# Mutating a minibinder against a TetR family regulator

The target is a TetR family transcriptional regulator from Brachyspira.

Target sequence: MNKNITSKEEILNISRELIKKKGFNSINIRTIAESCNIAIGSIYNYFNSKEELTISIIGSIWLDIFHPSNICIQSNSFMEVIDTIFKSIEKGNKEYPNFFLMHSTILFGKNKTKAIGMMNNIKTHIRDGLYKNLMNDKNVRKDAFNESFTADKFIDIILSFIISAMTREDYDSSGIKEIIKRSIY

Starting binder: MSKYEEVNKLIEELTDEEKRNYMFTMFNFLMHGTAPPPGSKNVDDMTDEELKEYIREIVKMGQ

The predicted pose of the binder on its target:
């Protein structure tokens, strides 16, 4: 029987489950340690500070929502990746109530530079997944992109729309999919 | 009450429109690689009144 936490990832998994059930006020080192069945001091064997723990938990939630299995699909279809992203953000909103709404204020607790760095890593993760699937989609027209309308610019537009969808809590992808179809297929 | 509980409580009191404005502002800053608003205190260092004003400012920026 393994009673003890053996990794950062186990602490993060337990923290995410706690937050799903109780919301972001569950981000409390004492409550997390209790849920992990370890002493508070043992959390610091894995995380250098409360700040590091908090940033890691928020990043872990973002990676659960934009999981590599969802964004790095070997689908040969960019449209399928778009579908999956909209389903993922809808599911994330339901599983992590108020996460989209409040995480950023909590994220900027003590060190804005470290927090911004983590969020940039999440943005890069999403962007790279979109780019890879776009370039691998054989149905995209060979003349779809040029110097004035690059694949990078296109992906930035799609990222902006995904952000807007989260803000509006409107997960209907039919409009953006039609624009994508008309633009590059 | 932890700072996180206080933040959650203040945000939950916003109207649906105010919540959308708040999210718009925060996402916009995060996607540009900046902390909103520039030059503001870290949240853990804010008094209760400063935190309320911080959240109000963010909502107003997104209008």
């Amino acid at each position: 029987m393994n009673k003890n936490i053996t990794s950062k990832e186990e602490i993060l998994n337990i923290s995410r489950e706690l937050i799903k059930k109780k919301g972001f006020n569950s981000i409390n080192i004492r409550t997390i340690a209790e849920s992990c069945n370890i002493a508070i001091g043992s959390i610091y064997n894995y995380f250098n500070s409360k700040e590091e723990l908090t940033i890691s938990i928020i990043g872990s939630i973002w990676l659960d929502i934009f999981h590599p299995s969802n964004i790095c699909i070997q689908s040969n279809s960019f449209m399928e990746v778009i579908d999956t992203i909209f389903k993922s953000i809808e599911k994330g909103n339901k599983e992590y109530p108020n996460f989209f709404l409040m995480h950023s204020t909590i994220l900027f607790g003590k060190n804005k530079t470290k927090a911004i760095g983590m969020m940039n890593n999440i943005k890069t993760h999403i962007r790279d997944g979109l780019y890879k699937n776009l370039m691998n989609d054989k149905n995209v027209r060979k003349d779809a992109f040029n110097e004035s309308f690059t694949a990078d610019k296109f992906i930035d537009i799609i990222l902006s729309f995904i952000i807007s969808a989260m803000t509006r809590e409107d997960y209907d992808s039919s409009g953006i999919k039609e624009i994508i179809k008309r633009s590059i297929y | 009450m932890s700072k996180y509980e206080e933040v959650n409580k203040l945000i939950e009191e916003l109207t649906d429109e105010e919540k959308r404005n708040y999210m718009f502002t925060m996402f916009n800053f995060l996607m540009h690689g900046t902390a909103p608003p520039p030059g503001s205190k870290n949240v853990d260092d804010m008094t209760d009144e400063e935190l309320k004003e911080y959240i109000r400012e963010i909502v107003k920026m997104g209008q």

All structures and binding effects here come from computation, not measurement.

## Arginine 20 to histidine

Problem. The binder's Arg20 rests against the target's Thr167. If we introduce histidine, should we expect improvement?

Solution. No, expect a decline, so the parent stays. His20 only grazes the target's Thr167 and Glu169, perhaps because it lacks arginine's reach.

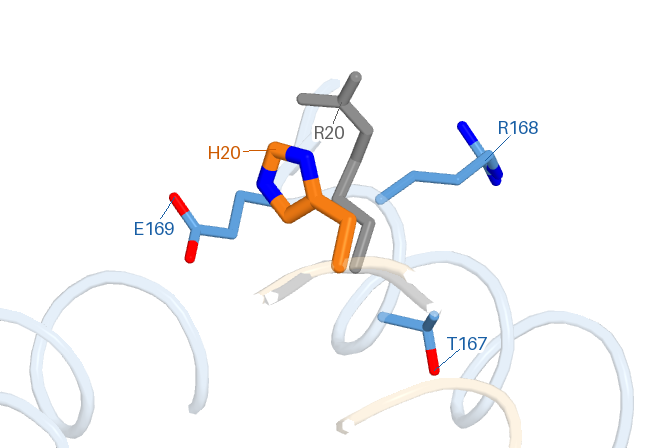
Arginine 20 (gray) to histidine (orange), with the target's Thr167, Arg168 and Glu169 (blue). The close-ups each come from a single predicted structure, whose polar contacts are dashed; a bond that most other predictions lack is treated as absent in the text.

## Phenylalanine 27 to leucine, asparagine 42 to serine

Problem. Phe27, in the binder's second helix, contacts the target's Trp62, His103, Ile163 and Met166. Its loop residue Asn42 meets the target's Gly109 and Lys110. Could these mutations weaken the interaction?

Solution. Unlikely; predicted binding is similar, and the parent stays. Leu27 keeps the target's Ile163 and Met166, while Ser42 makes little contact. A smaller hydrophobic residue apparently suffices at 27.

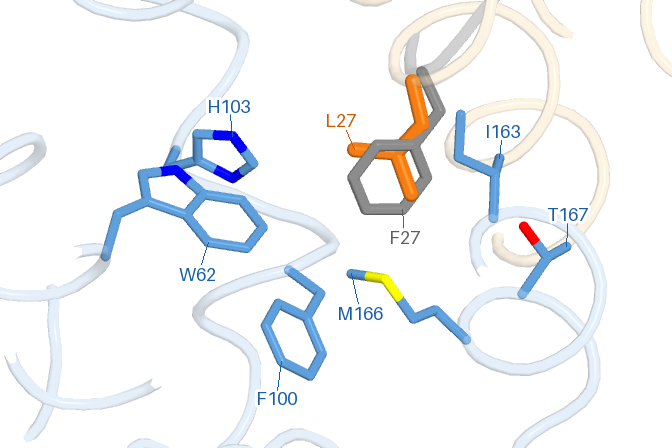
Phenylalanine 27 to leucine, with the target's Trp62, His103, Ile163 and Met166.

## Phenylalanine 27 to histidine, threonine 34 to leucine

Problem. The binder's Phe27 occupies that largely hydrophobic patch, while its loop residue Thr34 brushes the target's Phe108 and Ile116. Might this mutant bind more poorly?

Solution. Yes, far poorer binding is expected, and it is dropped. No reliable pose emerges. Polar histidine may suit the patch badly, although neither mutation is tested alone.

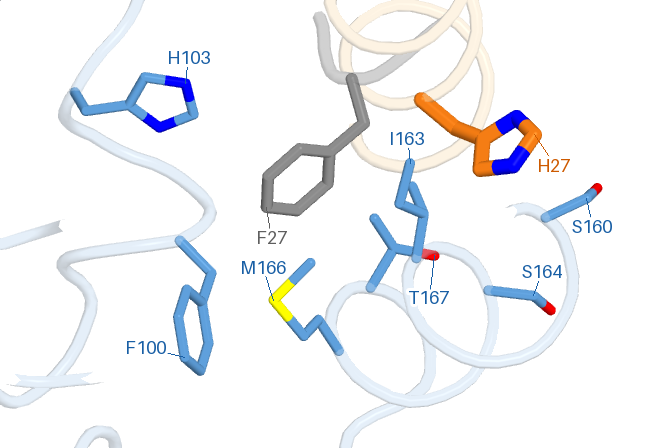
Phenylalanine 27 to histidine, with the target's His103, Ile163 and Met166.

## Methionine 26 to glutamate, alanine 35 to tyrosine

Problem. Met26, in the binder's second helix, touches the target's Ser104, Thr105 and Phe108. Its loop residue Ala35 touches the target's Phe108 and Lys112. Do these mutations compromise recognition?

Solution. Yes, predicted recognition is severely compromised, so the parent stays. The mutant cannot be placed confidently. A buried charge, crowding by tyrosine, or both could be responsible.

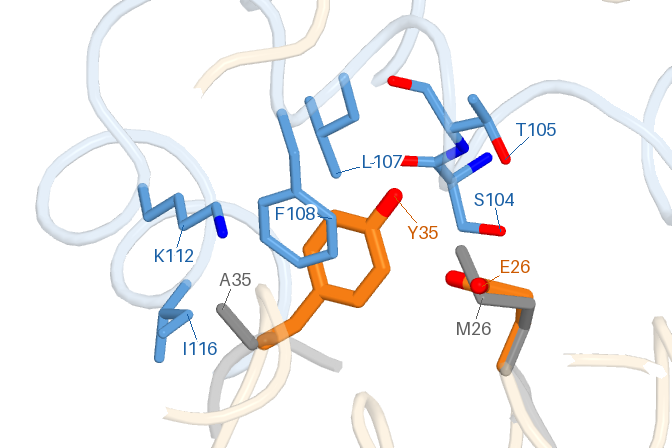
Methionine 26 to glutamate and alanine 35 to tyrosine, overlaid on the parent's pose near the target's Ser104, Phe108 and Lys112.

## Phenylalanine 27 to leucine, leucine 30 to tryptophan, methionine 31 to glutamate

Problem. One turn beyond the binder's Phe27 and its hydrophobic patch, Leu30 contacts the target's Ser104, Phe108 and Met119, and Met31 the target's Lys123 and Ile163. Does this combination help, hurt or do neither?

Solution. It is predicted to be neutral and is not kept. Trp30 spreads across target residues including Trp62, Met119 and Ile163, and Glu31 hydrogen-bonds to the target's Ser160. Tryptophan may replace packing that the smaller Leu27 gives up.

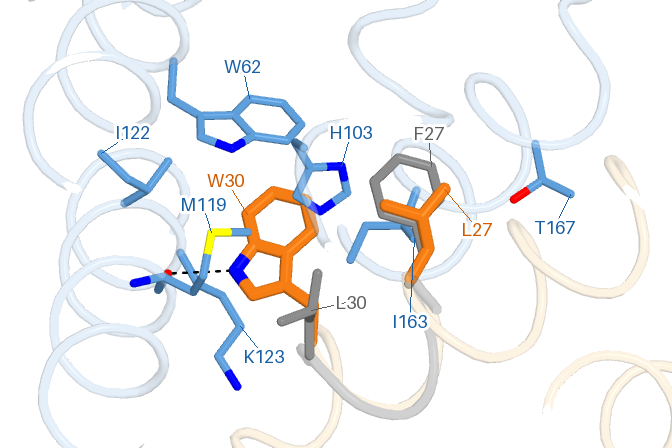
Leucine 30 to tryptophan and phenylalanine 27 to leucine, with the target's Trp62, Met119 and Ile163.

## Methionine 26 to aspartate

Problem. The binder's Met26 lies against the target's Ser104, Thr105 and Phe108. Does aspartate here damage binding?

Solution. It does; predicted binding suffers greatly, and the parent stays. No dependable pose remains. A short, charged side chain probably sacrifices methionine's packing and is costly to shield from water.

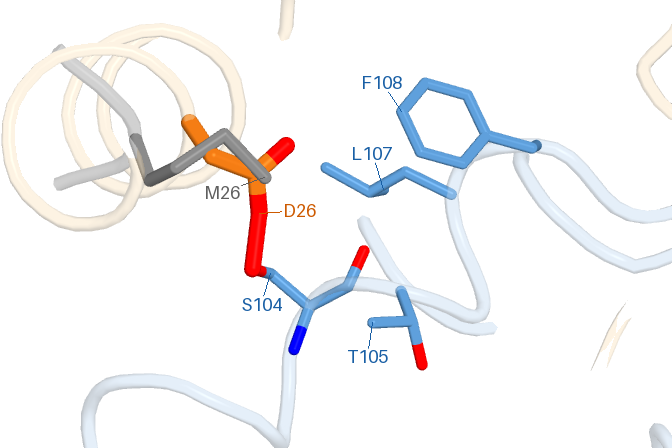
Methionine 26 to aspartate, with the target's Ser104, Thr105 and Phe108.

## Lysine 41 to tryptophan

Problem. The binder's loop residue Lys41 skims the target's Lys112. Should we expect tryptophan to improve binding?

Solution. No, expect no meaningful change; the parent stays. Trp41 leans on the target's Lys112 and hydrogen-bonds to it through its own backbone, but such peripheral contacts may be worth little.

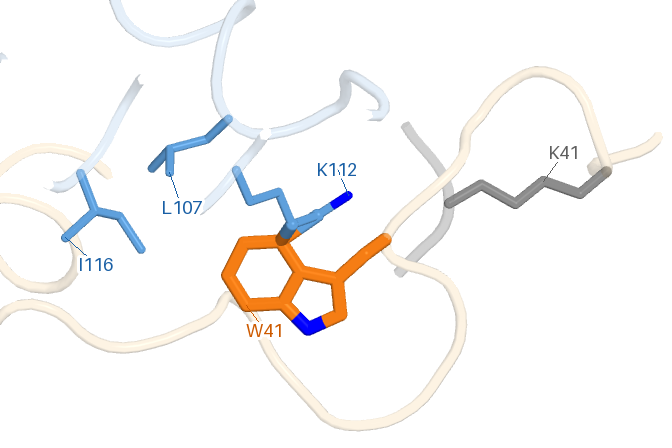
Lysine 41 to tryptophan, with the target's Leu107, Lys112 and Ile116.

## Lysine 19 to tyrosine, phenylalanine 27 to serine, methionine 31 to tyrosine

Problem. Along the binder's second helix, Lys19 meets the target's Leu101, Phe27 its Trp62 patch, and Met31 its Lys123 and Ile163. Could these mutations weaken the interaction?

Solution. Yes, the modelled interaction weakens sharply, and the mutant is discarded. Its pose is uncertain. Serine plausibly leaves the hydrophobic patch unfilled, though either tyrosine could contribute.

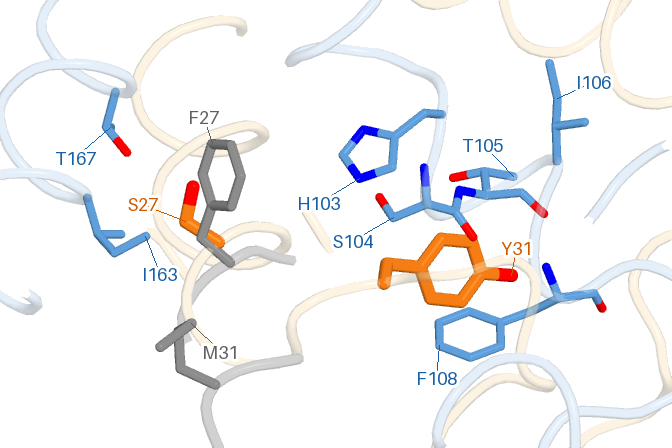
Phenylalanine 27 to serine and methionine 31 to tyrosine, overlaid on the parent's pose near the target's His103 and Ile163.

## Asparagine 8 to serine

Problem. Asn8, in the binder's first helix, contacts the target's Met102. Might the serine mutant bind more poorly?

Solution. No; it is predicted to bind better and becomes the parent. Ser8 only brushes the target's Met102 and Thr105. The binder's Tyr22 gains the target's Phe108, while its Val7 loses the target's Thr105. These shifts do not clearly explain the gain.

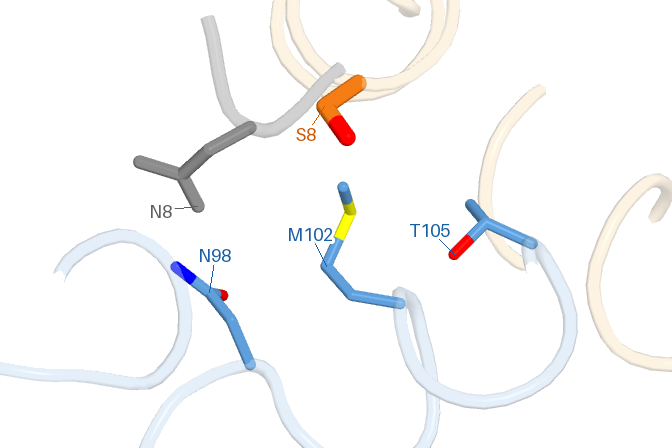
Asparagine 8 to serine, with the target's Asn98, Met102 and Thr105.

## Arginine 20 to lysine, leucine 30 to phenylalanine, isoleucine 55 to valine

Problem. In this parent, Arg20 grazes the target's Thr167, Leu30 contacts its His103, Leu107 and Met119, and third-helix Ile55 meets its Phe108. Do these mutations compromise recognition?

Solution. No, predicted recognition is essentially unaffected; the parent stays. Phe30 reaches the target's Met119, Lys123 and Ile163, Lys20 remains marginal, and Val55 loses steady contact. Position 30 seems to accept various large hydrophobic residues.

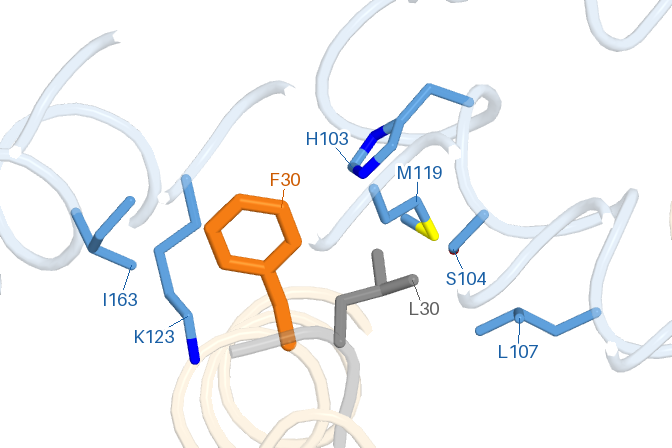
Leucine 30 to phenylalanine, with the target's Met119, Lys123 and Ile163.

## Tyrosine 4 to asparagine

Problem. Tyr4, in the binder's first helix, touches the target's Gly109. Is asparagine helpful, harmful or neutral?

Solution. Neutral, by prediction, so the parent stays. Asn4 makes no lasting contact, suggesting that the ring contributes little.

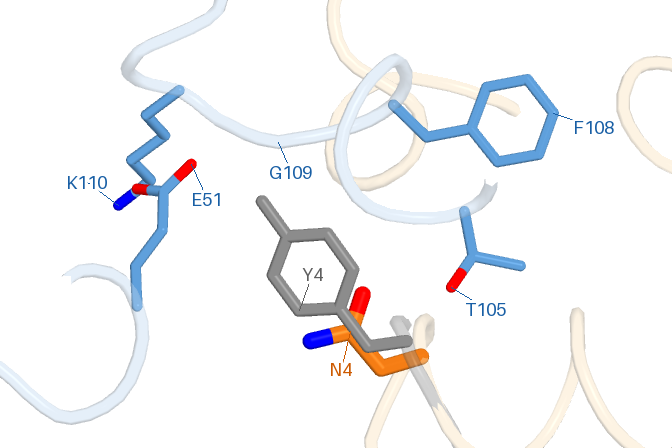
Tyrosine 4 to asparagine, with the target's Thr105, Phe108 and Gly109.

## Tyrosine 22 to alanine, leucine 30 to arginine, alanine 35 to valine

Problem. The binder's second-helix Tyr22 contacts the target's Leu101 and Phe108 and hydrogen-bonds to its Ser104. The binder's Leu30 and Ala35 both touch the target's Leu107, among other residues. Do these mutations damage binding?

Solution. They do; computed binding falls steeply, and the parent stays. No trustworthy pose results. Losing tyrosine's ring and burying arginine's charge are plausible causes, but the three effects cannot be separated.

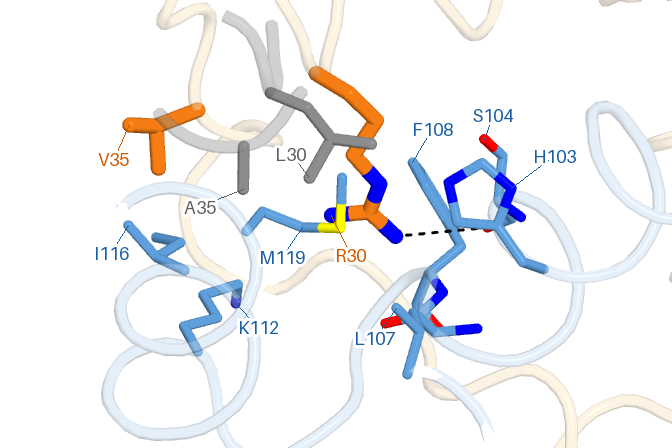
Leucine 30 to arginine and alanine 35 to valine, with the target's Leu107, Lys112 and Met119.

## Tyrosine 4 to glutamine, glutamate 12 to methionine, tyrosine 54 to phenylalanine

Problem. The binder's Tyr4 touches the target's Gly109, and third-helix Tyr54 the target's Phe108. Its first-helix Glu12 contacts the target's Met102 and hydrogen-bonds to Asn25 there. Should we expect this mutant to improve?

Solution. Yes, improvement is expected, and it becomes the parent. Met12 lies against the target's Asn98 and Met102, Phe54 keeps the target's Phe108, and Gln4 makes only glancing contact. More hydrophobic packing at 12 and 54 may help, though no mutation is isolated.

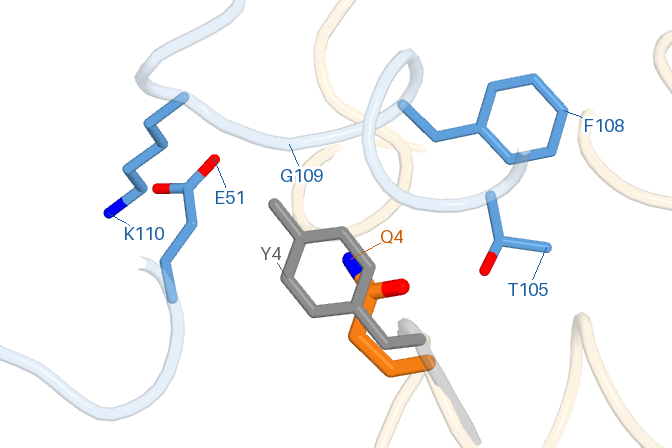
Tyrosine 4 to glutamine, with the target's Thr105, Phe108 and Gly109.

## Methionine 23 to lysine, proline 38 to methionine

Problem. The binder's second-helix Met23 contacts the target's Phe100, Leu101 and Thr167; its loop residue Pro38 has no steady partner. Could these mutations weaken the interaction?

Solution. Unlikely; they are predicted to strengthen it, and both carry forward. Lys23 retains that packing, hydrogen-bonds to the target's Thr167 backbone and forms a salt bridge with its Glu169. Met38 reaches the target's Phe108. Lysine's long stem apparently substitutes for methionine while its tip finds polar partners, but either mutation could supply the gain.

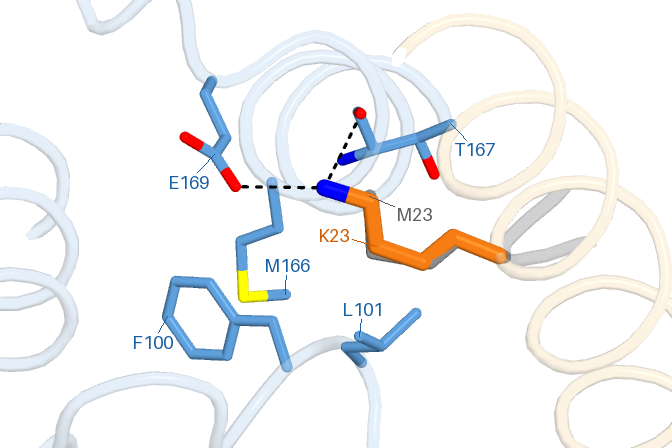
Methionine 23 to lysine, with the target's Phe100, Thr167 and Glu169.

## Lysine 23 to methionine, alanine 35 to glutamine, phenylalanine 54 to isoleucine

Problem. The binder's Lys23 bonds to the target's Thr167 and Glu169, while Ala35 and Phe54 meet the target's Leu107 and Phe108, respectively. Might this mutant bind more poorly?

Solution. Yes, poorer binding is expected; the parent stays. Met23 keeps the packing without the polar bonds, Gln35 shifts to the target's Lys112, and Ile54 scarcely reaches its Phe108. This fits a useful salt bridge without proving it.

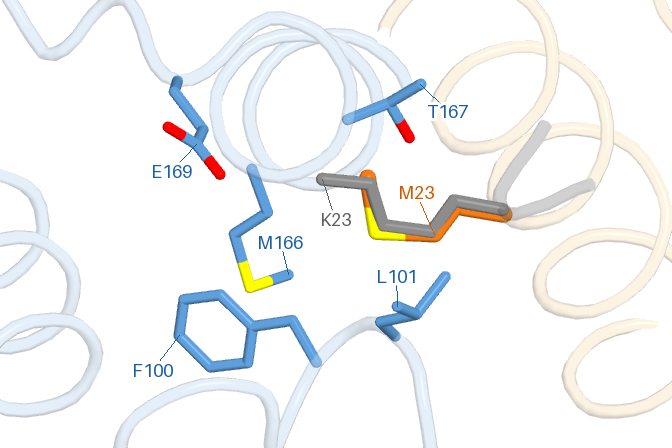
Lysine 23 to methionine, with the target's Phe100, Thr167 and Glu169.

## What the predictions favor

The best design carries Gln4, Ser8, Met12, Lys23, Met38 and Phe54. It has a confidently modelled interface and is predicted to bind far better than the start.

Final binder: MSKQEEVSKLIMELTDEEKRNYKFTMFNFLMHGTAPPMGSKNVDDMTDEELKEFIREIVKMGQ

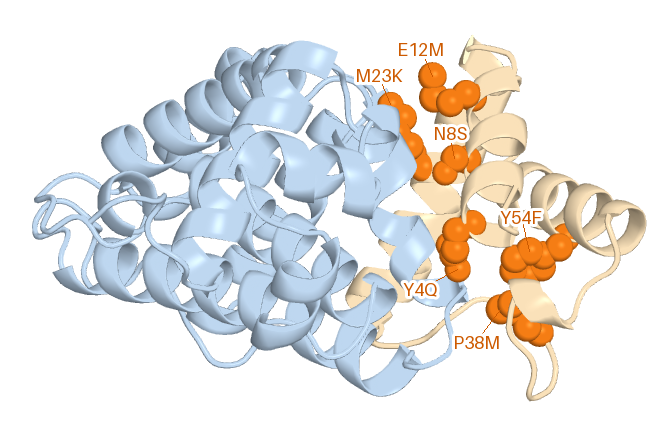
The final complex, with the target pale blue, the binder pale orange and mutated side chains as orange spheres.

The predictions favor an interface centered on a hydrophobic face of the binder's second helix: methionine at 26, phenylalanine or leucine at 27, and leucine or a large aromatic at 30. Lysine at 23 appears to suit the edge beside the target's Glu169. Nonpolar binder residues, including Met38 and Phe54, surround the target's Phe108, while Met12 covers its Met102; these arrive in combinations, so their individual worth is uncertain. Serine at binder position 8 helps on its own.

Avoid acidic residues at binder position 26 and, less certainly, polar residues at 27, arginine at 30 and loss of Tyr22's ring.